Designing a nanobody against a cyclophilin TM1367-like domain-containing protein

The target, a cyclophilin TM1367-like domain-containing protein from Euryarchaeota: MRRRRRSPSGGGSRSGAARVATEAAENVVSITLDEAAAPRSVTIFREVTGLKHHAVGKMPLVFRFEDVSLFKPKIGKGVGIIPENTPTGEVPAFTLAMTNDSRRGAGMVGIRETPNAEFGPTAEPLTGTNVIGKVLDAGSLAKMREGTTVYVREVK

The starting nanobody (both chains are numbered sequentially): QVQLQESGGGLVQAGGSLRLSCAASGITGSVRYVAWYRQTPGKQRERIAIILGDYIDSYVDSVKGRFTISRDDAKNTMYLQMNSLIPEDTAVYYCNLETEKGGIRENFWGRGTQVTVSS

The predicted pose of the binder on its target:
């Protein structure tokens, strides 16, 4: 904890510490990754978010629509995202998914806040989406604006 | 200000194809998404296809593999290619888009075009 917590941003120690913790928590999404079901996609995800080397990864929030959040991490040249662990039916709420090379917009990461069988990057088209994990704690994702960096933490 | 005009509807035999167009005029700012809806009498309007920004296109199950949404930004026109049509596709089809300029979002609708698929 930095001594800067006594800045005007909250006055006393409680205000400063609470503000810093709230701001950090609001931008962090806690996830699990299903390496057994989607080993290639999980490997790519850890690499492009920085989770391979850091306790907290990041990805840019590029679009929000209704209950869907889309992220576009940078993927290196020549990195293919083959179909892997694609859904066969309705996708549960807070499924973490990555689009694969069988569709336009491959390499997007998507989170939807409700179950879905109609529209959304995690359920449509079913063969174009790799389920890579789950969101355990979305933090303040629903309130974050497009263009914001969202931080991710894997809970093992 | 922003106006959307659908065209390309009409009567087609089952198994046939149609391409719907939606010409947009007066667009300022960026287009956040474009979508096609359809409506049969007595039912609520159903979103059947959407392009989210430049990122993802998405379809309801009943049209997947048969319909393709696309856009031509140079012409300010969006399209719905409809293949393997069946009588259940008979509906009024509406185009829809949302713009953003200076943090302000506005949503616009076309007047609709009838598609009738005969058996």

All structures and binding effects here are computed predictions, not measurements.

1. Q: The binder's Tyr55, in CDR2, packs against the target's Val62, Phe63, Lys72 and Met108, while Tyr59 only grazes Glu118, Phe119 and Glu124. Which way do Tyr55Glu and Tyr59Phe shift predicted affinity? A: Downward; affinity likely drops, and the starting design remains the parent sequence. No reliable pose emerges, possibly because glutamate suits this largely hydrophobic patch poorly.

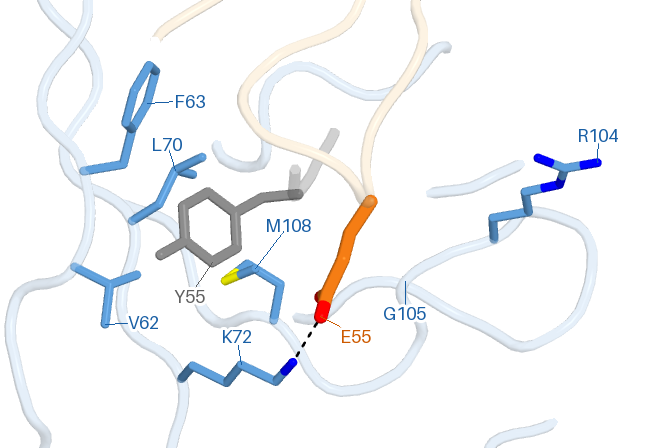
Tyr55Glu near target Val62, Phe63 and Met108, with the old side chain gray, the new one orange and target residues blue. The close-ups each come from a single predicted structure, whose polar contacts are dashed; a bond that most other predictions lack is treated as absent in the text.

2. Q: Binder Ser58, also in CDR2, rests on target Phe119. If the binder carried Tyr55Gln, Ser58Trp and Tyr59Arg, would its predicted binding get stronger? A: No, it would weaken instead, so the parent sequence stays. The pose is uncertain. A polar residue again faces the hydrophobic patch, though either accompanying change could be responsible.

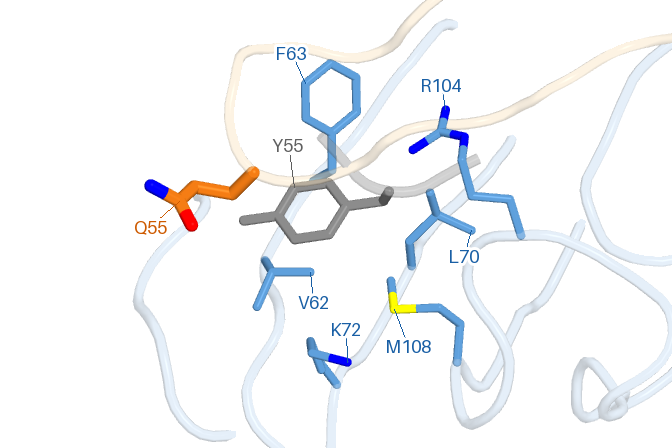
Tyr55Gln, overlaid near target Val62, Phe63 and Met108.

3. Q: Binder Ile56 packs against target Leu70, and Ile104, in CDR3, has no steady contact. If the parent sequence acquires Tyr55Val, Ile56Met and Ile104Val, which way would predicted binding move? A: Upward, most likely, and all three are carried forward. Val55 keeps target Val62, Phe63 and Met108, while Met56 touches Leu70 and Glu124. The pose shifts: binder Asp57 trades its salt bridge with target Arg104 for Arg103, Ser58 leaves Phe119 for Ala123's backbone, and Arg47 loses Glu66. Position 55 seems to need nonpolar character more than a ring, although no change is tested alone.

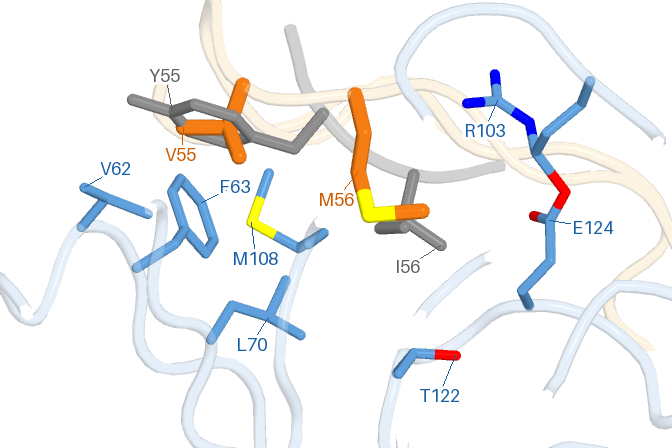
Tyr55Val and Ile56Met near target Phe63, Leu70, Met108 and Glu124.

4. Q: Binder Ile50 and Leu52, in CDR2, pack against target Phe65, Leu52 also touches Phe63, and CDR3's Arg105 pairs with target Glu146. Would Ile50Phe, Leu52Tyr and Arg105Tyr be worth keeping? A: No, predicted binding declines sharply with them. No dependable pose is found; added rings may crowd the target's phenylalanines, and tyrosine cannot form the salt bridge.

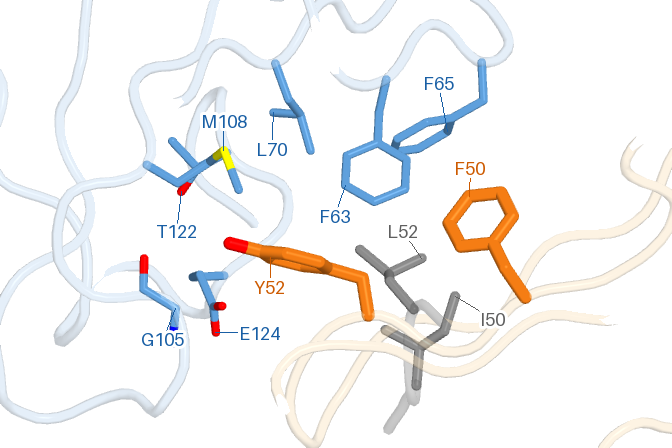
Leu52Tyr and Ile50Phe near target Phe63, Phe65 and Leu70.

5. Q: Binder Asp57 holds target Arg103 by a salt bridge and a backbone hydrogen bond, Ser58 hydrogen-bonds to Ala123 and Glu124, and CDR3's Glu100 has no lasting partner. Predict how Asp57Gly, Ser58Ala and Glu100Asn shift affinity. A: Downward; affinity likely drops steeply, and the changes are discarded. The pose is unresolved, plausibly because CDR2 loses both a carboxylate and a hydroxyl.

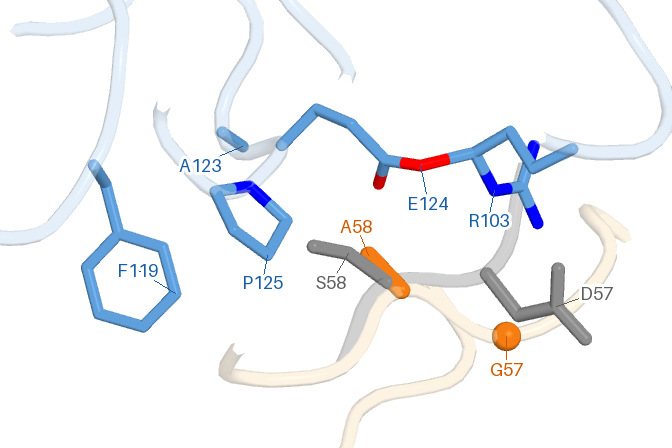
Ser58Ala and Asp57Gly, overlaid near target Arg103, Ala123 and Glu124.

6. Q: Binder Tyr33, in CDR1, lies against target Phe65, while Glu100 and Gly102 make no steady contact. With Tyr33Leu, Glu100Leu and Gly102Asp, would predicted binding get stronger? A: Yes, it would, and this becomes the parent sequence. Leu33 still packs against Phe65, so an aliphatic side chain apparently suffices; the CDR3 pair still has no steady partner. Binder Asp57 returns to target Arg104, Tyr59 and Asp61 engage Arg103, and Met56 leaves Leu70. The credit cannot be assigned to one change.

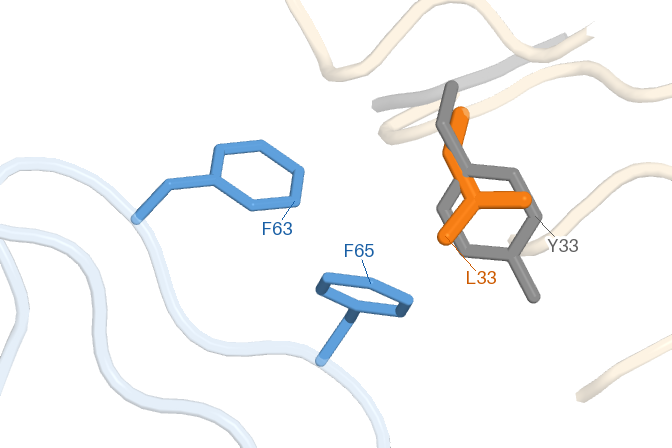
Tyr33Leu near target Phe63 and Phe65.

7. Q: Binder Leu52 contacts target Phe63 and Phe65, and Gly53 just brushes Phe63. Supposing the parent sequence acquires Leu52Thr and Gly53Val, where would predicted binding go? A: Far downward, most likely, so neither is kept. The binder cannot be placed with confidence. Threonine offers less nonpolar surface, and valine may strain the loop where glycine allows a turn.

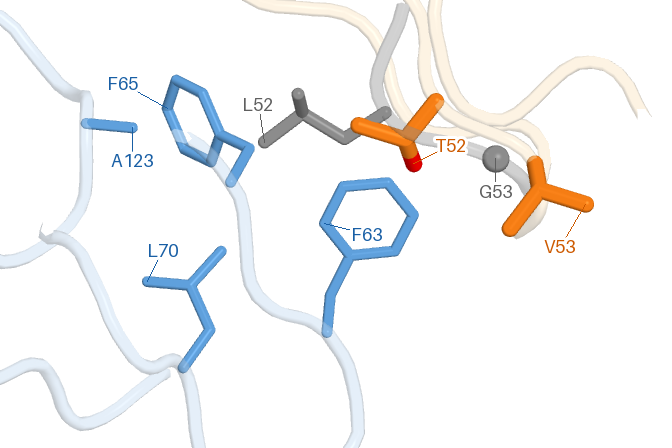
Leu52Thr and Gly53Val, overlaid near target Phe63 and Phe65.

8. Q: Binder Arg32, in CDR1, packs against target Phe63, hydrogen-bonds to Arg64's backbone and pairs with Glu146; Met56 and Ser58 both meet target Glu124. Would Arg32Thr, Met56Asp and Ser58Tyr be worth adopting? A: No, predicted binding declines greatly, with no trustworthy pose. Threonine probably cannot reach arginine's partners, and Asp56 may repel Glu124.

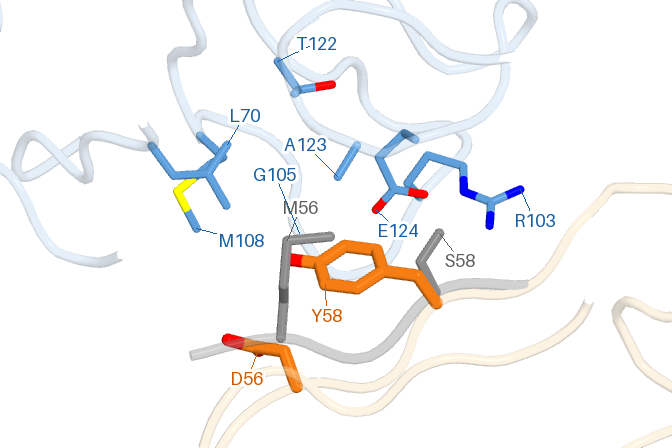
Met56Asp and Ser58Tyr, overlaid near target Met108, Ala123 and Glu124.

9. Q: Binder Met56 rests on target Glu124, Asp57 pairs with Arg104, and Asp102 has no steady partner. Predict the direction in which Met56Ala, Asp57Glu and Asp102Gly shift affinity. A: Downward; affinity likely falls a long way, and the parent sequence stands. No clear pose appears. Alanine may give up useful packing, and glutamate, though still acidic, may be too long.

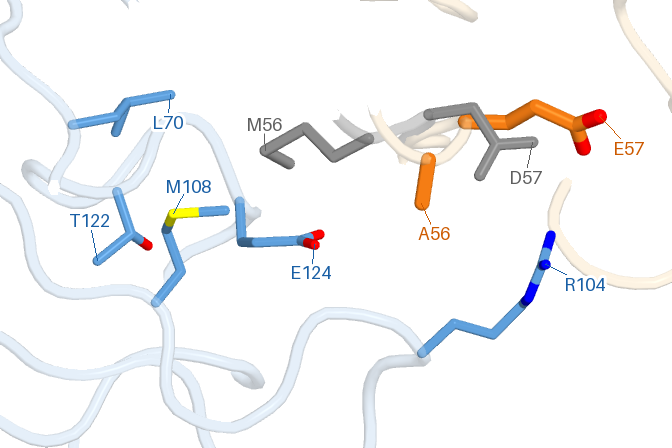
Met56Ala and Asp57Glu, overlaid near target Arg104, Met108 and Glu124.

10. Q: Next to binder Asp57's salt bridge, Tyr59's backbone hydrogen-bonds to target Arg103. If the binder carried Asp57Gly and Tyr59Trp, would predicted binding strengthen? A: No, it would weaken greatly, so both are dropped. The pose is uncertain. Glycine removes the charge facing target Arg104, and tryptophan's bulk may add to the cost.

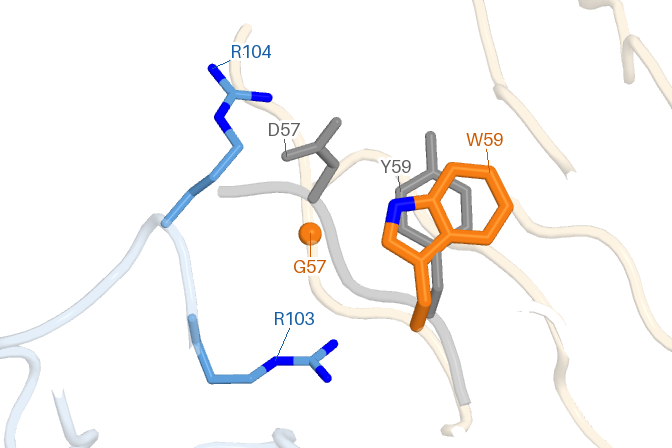
Tyr59Trp and Asp57Gly, overlaid near target Arg103 and Arg104.

11. Q: Binder Leu52, Tyr59 and Arg105 engage the target's phenylalanine pair, Arg103 and Glu146, respectively. If the parent sequence acquires Leu52Asn, Tyr59Leu and Arg105Tyr, which way would predicted binding move? A: Steeply downward, most likely, and the set is rejected. No firm pose results; a polar amide against aromatic rings and a lost salt bridge are both plausible causes.

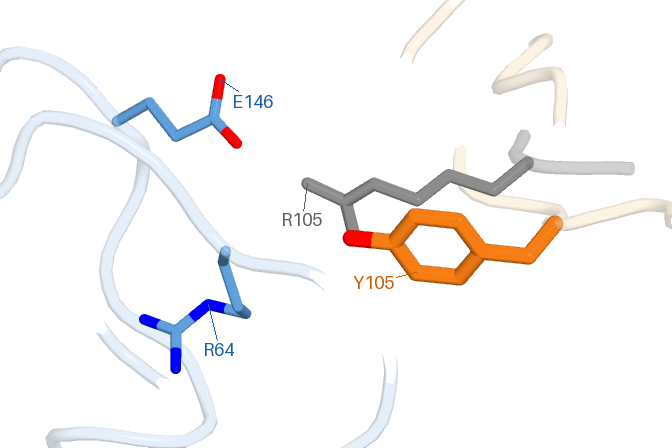
Arg105Tyr, overlaid near target Arg64 and Glu146.

12. Q: Binder Tyr59 adjoins target Arg103, and Arg105 pairs with Glu146. Would Tyr59Arg and Arg105Lys be worth keeping? A: No, predicted binding declines sharply, without a reliable pose. Arg59 may be repelled by the target's arginines, while lysine keeps the charge at 105 but offers fewer hydrogen-bonding arrangements.

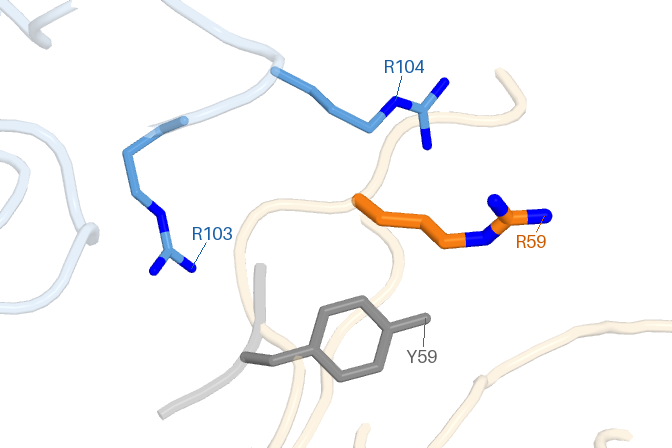
Tyr59Arg, overlaid near target Arg103 and Arg104.

13. Q: Binder Leu52 sits against target Phe63 and Phe65, with Tyr59's backbone bonded to Arg103. Predict how Leu52Phe and Tyr59Asn shift affinity. A: Downward; affinity likely drops a great deal, leaving the parent sequence in place. The pose shifts, with Phe52 adding target Leu70 and Ala123, and Asn59 moving to Phe119. Binder Arg47 exchanges Phe119 and Ala123 for Glu66, and Ser58 loses its bond to Glu124. Wider packing at 52 apparently does not repay the disrupted polar contacts.

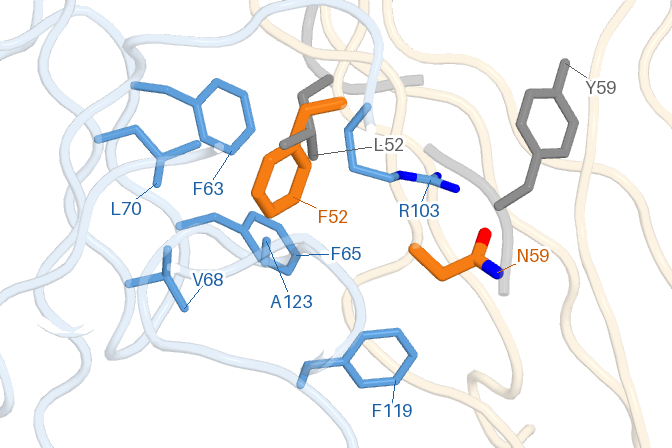
Leu52Phe and Tyr59Asn near target Phe63, Phe65, Leu70 and Phe119.

14. Q: Binder Lys101 and Val104, in CDR3, have no steady target contact. With Lys101Arg and Val104Ile, would predicted binding get stronger? A: Yes, it would, and both enter the parent sequence, restoring the original Ile104. Neither gains a steady partner, but binder Met56 now packs against target Met108 and Ala123, and Ser58 bonds to Ala123's backbone again. Any effect seems indirect; the contacts do not reveal its cause.

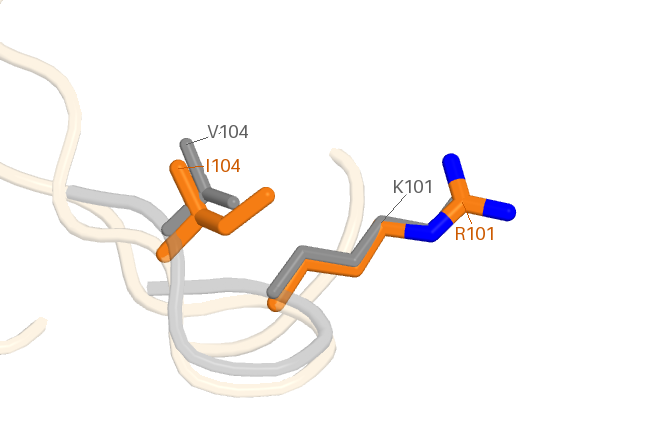
Lys101Arg and Val104Ile, with no target residue close enough to draw.

15. Q: Binder Ser58 hydrogen-bonds to target Ala123 and Glu124, Tyr59 to Arg103, and Arg105 now lies along target Arg64, bonding to its backbone despite the like charge. If the parent sequence acquires Ser58Thr, Tyr59Lys and Arg105Leu, where would predicted binding move? A: Far downward, most likely, so none is retained. The pose is unresolved. Threonine may crowd serine's site, lysine brings positive charge near Arg103, and leucine's side chain cannot hydrogen-bond.

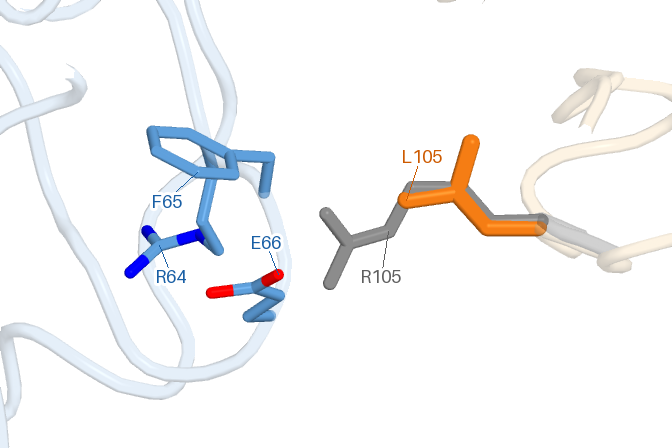
Arg105Leu, overlaid near target Arg64, Phe65 and Glu66.

16. Q: Binder Leu33 packs against target Phe65, and Ser58 nestles by Ala123 and Glu124. Would Leu33Phe and Ser58Asn be worth adopting? A: No, predicted binding declines greatly, with no convincing pose. Since the starting design accommodates a ring at 33, the likelier cause is asparagine's poor fit in serine's place.

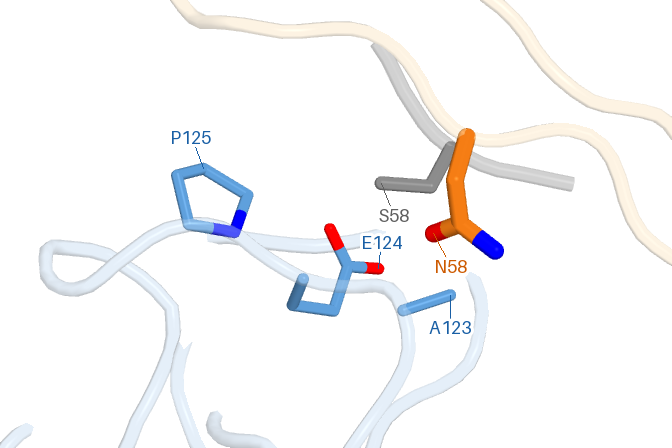
Ser58Asn, overlaid near target Ala123, Glu124 and Pro125.

17. Q: Binder Arg32 contacts target Phe63, Arg64 and Glu146, Leu52 covers Phe63 and Phe65, and Asp57 pairs with Arg104. Predict how Arg32Met, Leu52Ala and Asp57Leu shift affinity. A: Downward; affinity likely plunges, and the parent sequence is unchanged. No credible pose forms, probably because salt bridges and hydrophobic packing are lost together.

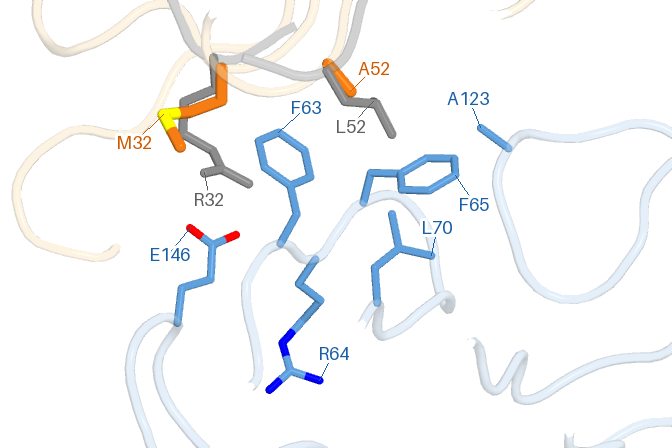
Arg32Met and Leu52Ala, overlaid near target Phe63, Phe65 and Glu146.

18. Q: Binder Arg32 and Asp57 form salt bridges with target Glu146 and Arg104, respectively. If the binder carried Arg32Asn and Asp57Met, would predicted binding strengthen? A: No, it would weaken greatly, and both are discarded. The binder takes a different pose, with Asn32 hydrogen-bonded to the backbone of target Gly105 and Ala106, and Met57 merely skimming Phe63. The charged pairs may help fix its orientation.

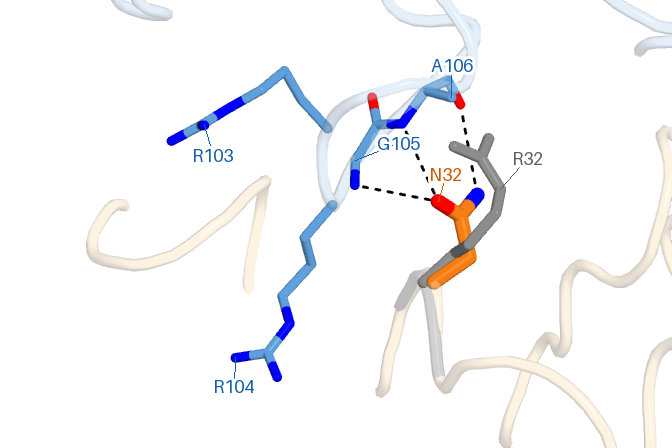
Arg32Asn, overlaid near target Arg104, Gly105 and Ala106.

The best design comes from trial 14 and carries Tyr33Leu, Tyr55Val, Ile56Met, Glu100Leu, Lys101Arg and Gly102Asp. Its modelled interface is confident, and its predicted binding is far better than the starting design's.

Final sequence: QVQLQESGGGLVQAGGSLRLSCAASGITGSVRLVAWYRQTPGKQRERIAIILGDVMDSYVDSVKGRFTISRDDAKNTMYLQMNSLIPEDTAVYYCNLETLRDGIRENFWGRGTQVTVSS

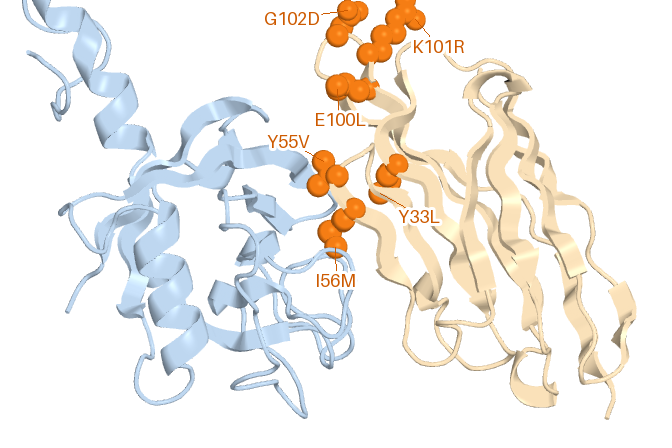
The whole final complex, with the target pale blue, the binder pale orange and side chains that differ from the start as orange spheres.

The predictions favor aliphatic binder residues at 33, 52, 55 and 56, covering target Val62, Phe63, Phe65 and Met108. Around these, they favor binder Arg32 facing target Glu146, Arg105 along Arg64's backbone, Asp57 and Asp61 against Arg104 and Arg103, and a small Ser58 bonded to Ala123 and Glu124. Binder Tyr59 by target Arg103, and framework Arg47 on Phe119 and Ala123, complete the main contacts. Because changes always come in groups, individual preferences remain inferences, but the predictions suggest avoiding polar residues at 55, larger, smaller or polar replacements for Leu52, and substitutions at 32, 57, 58, 59 and 105.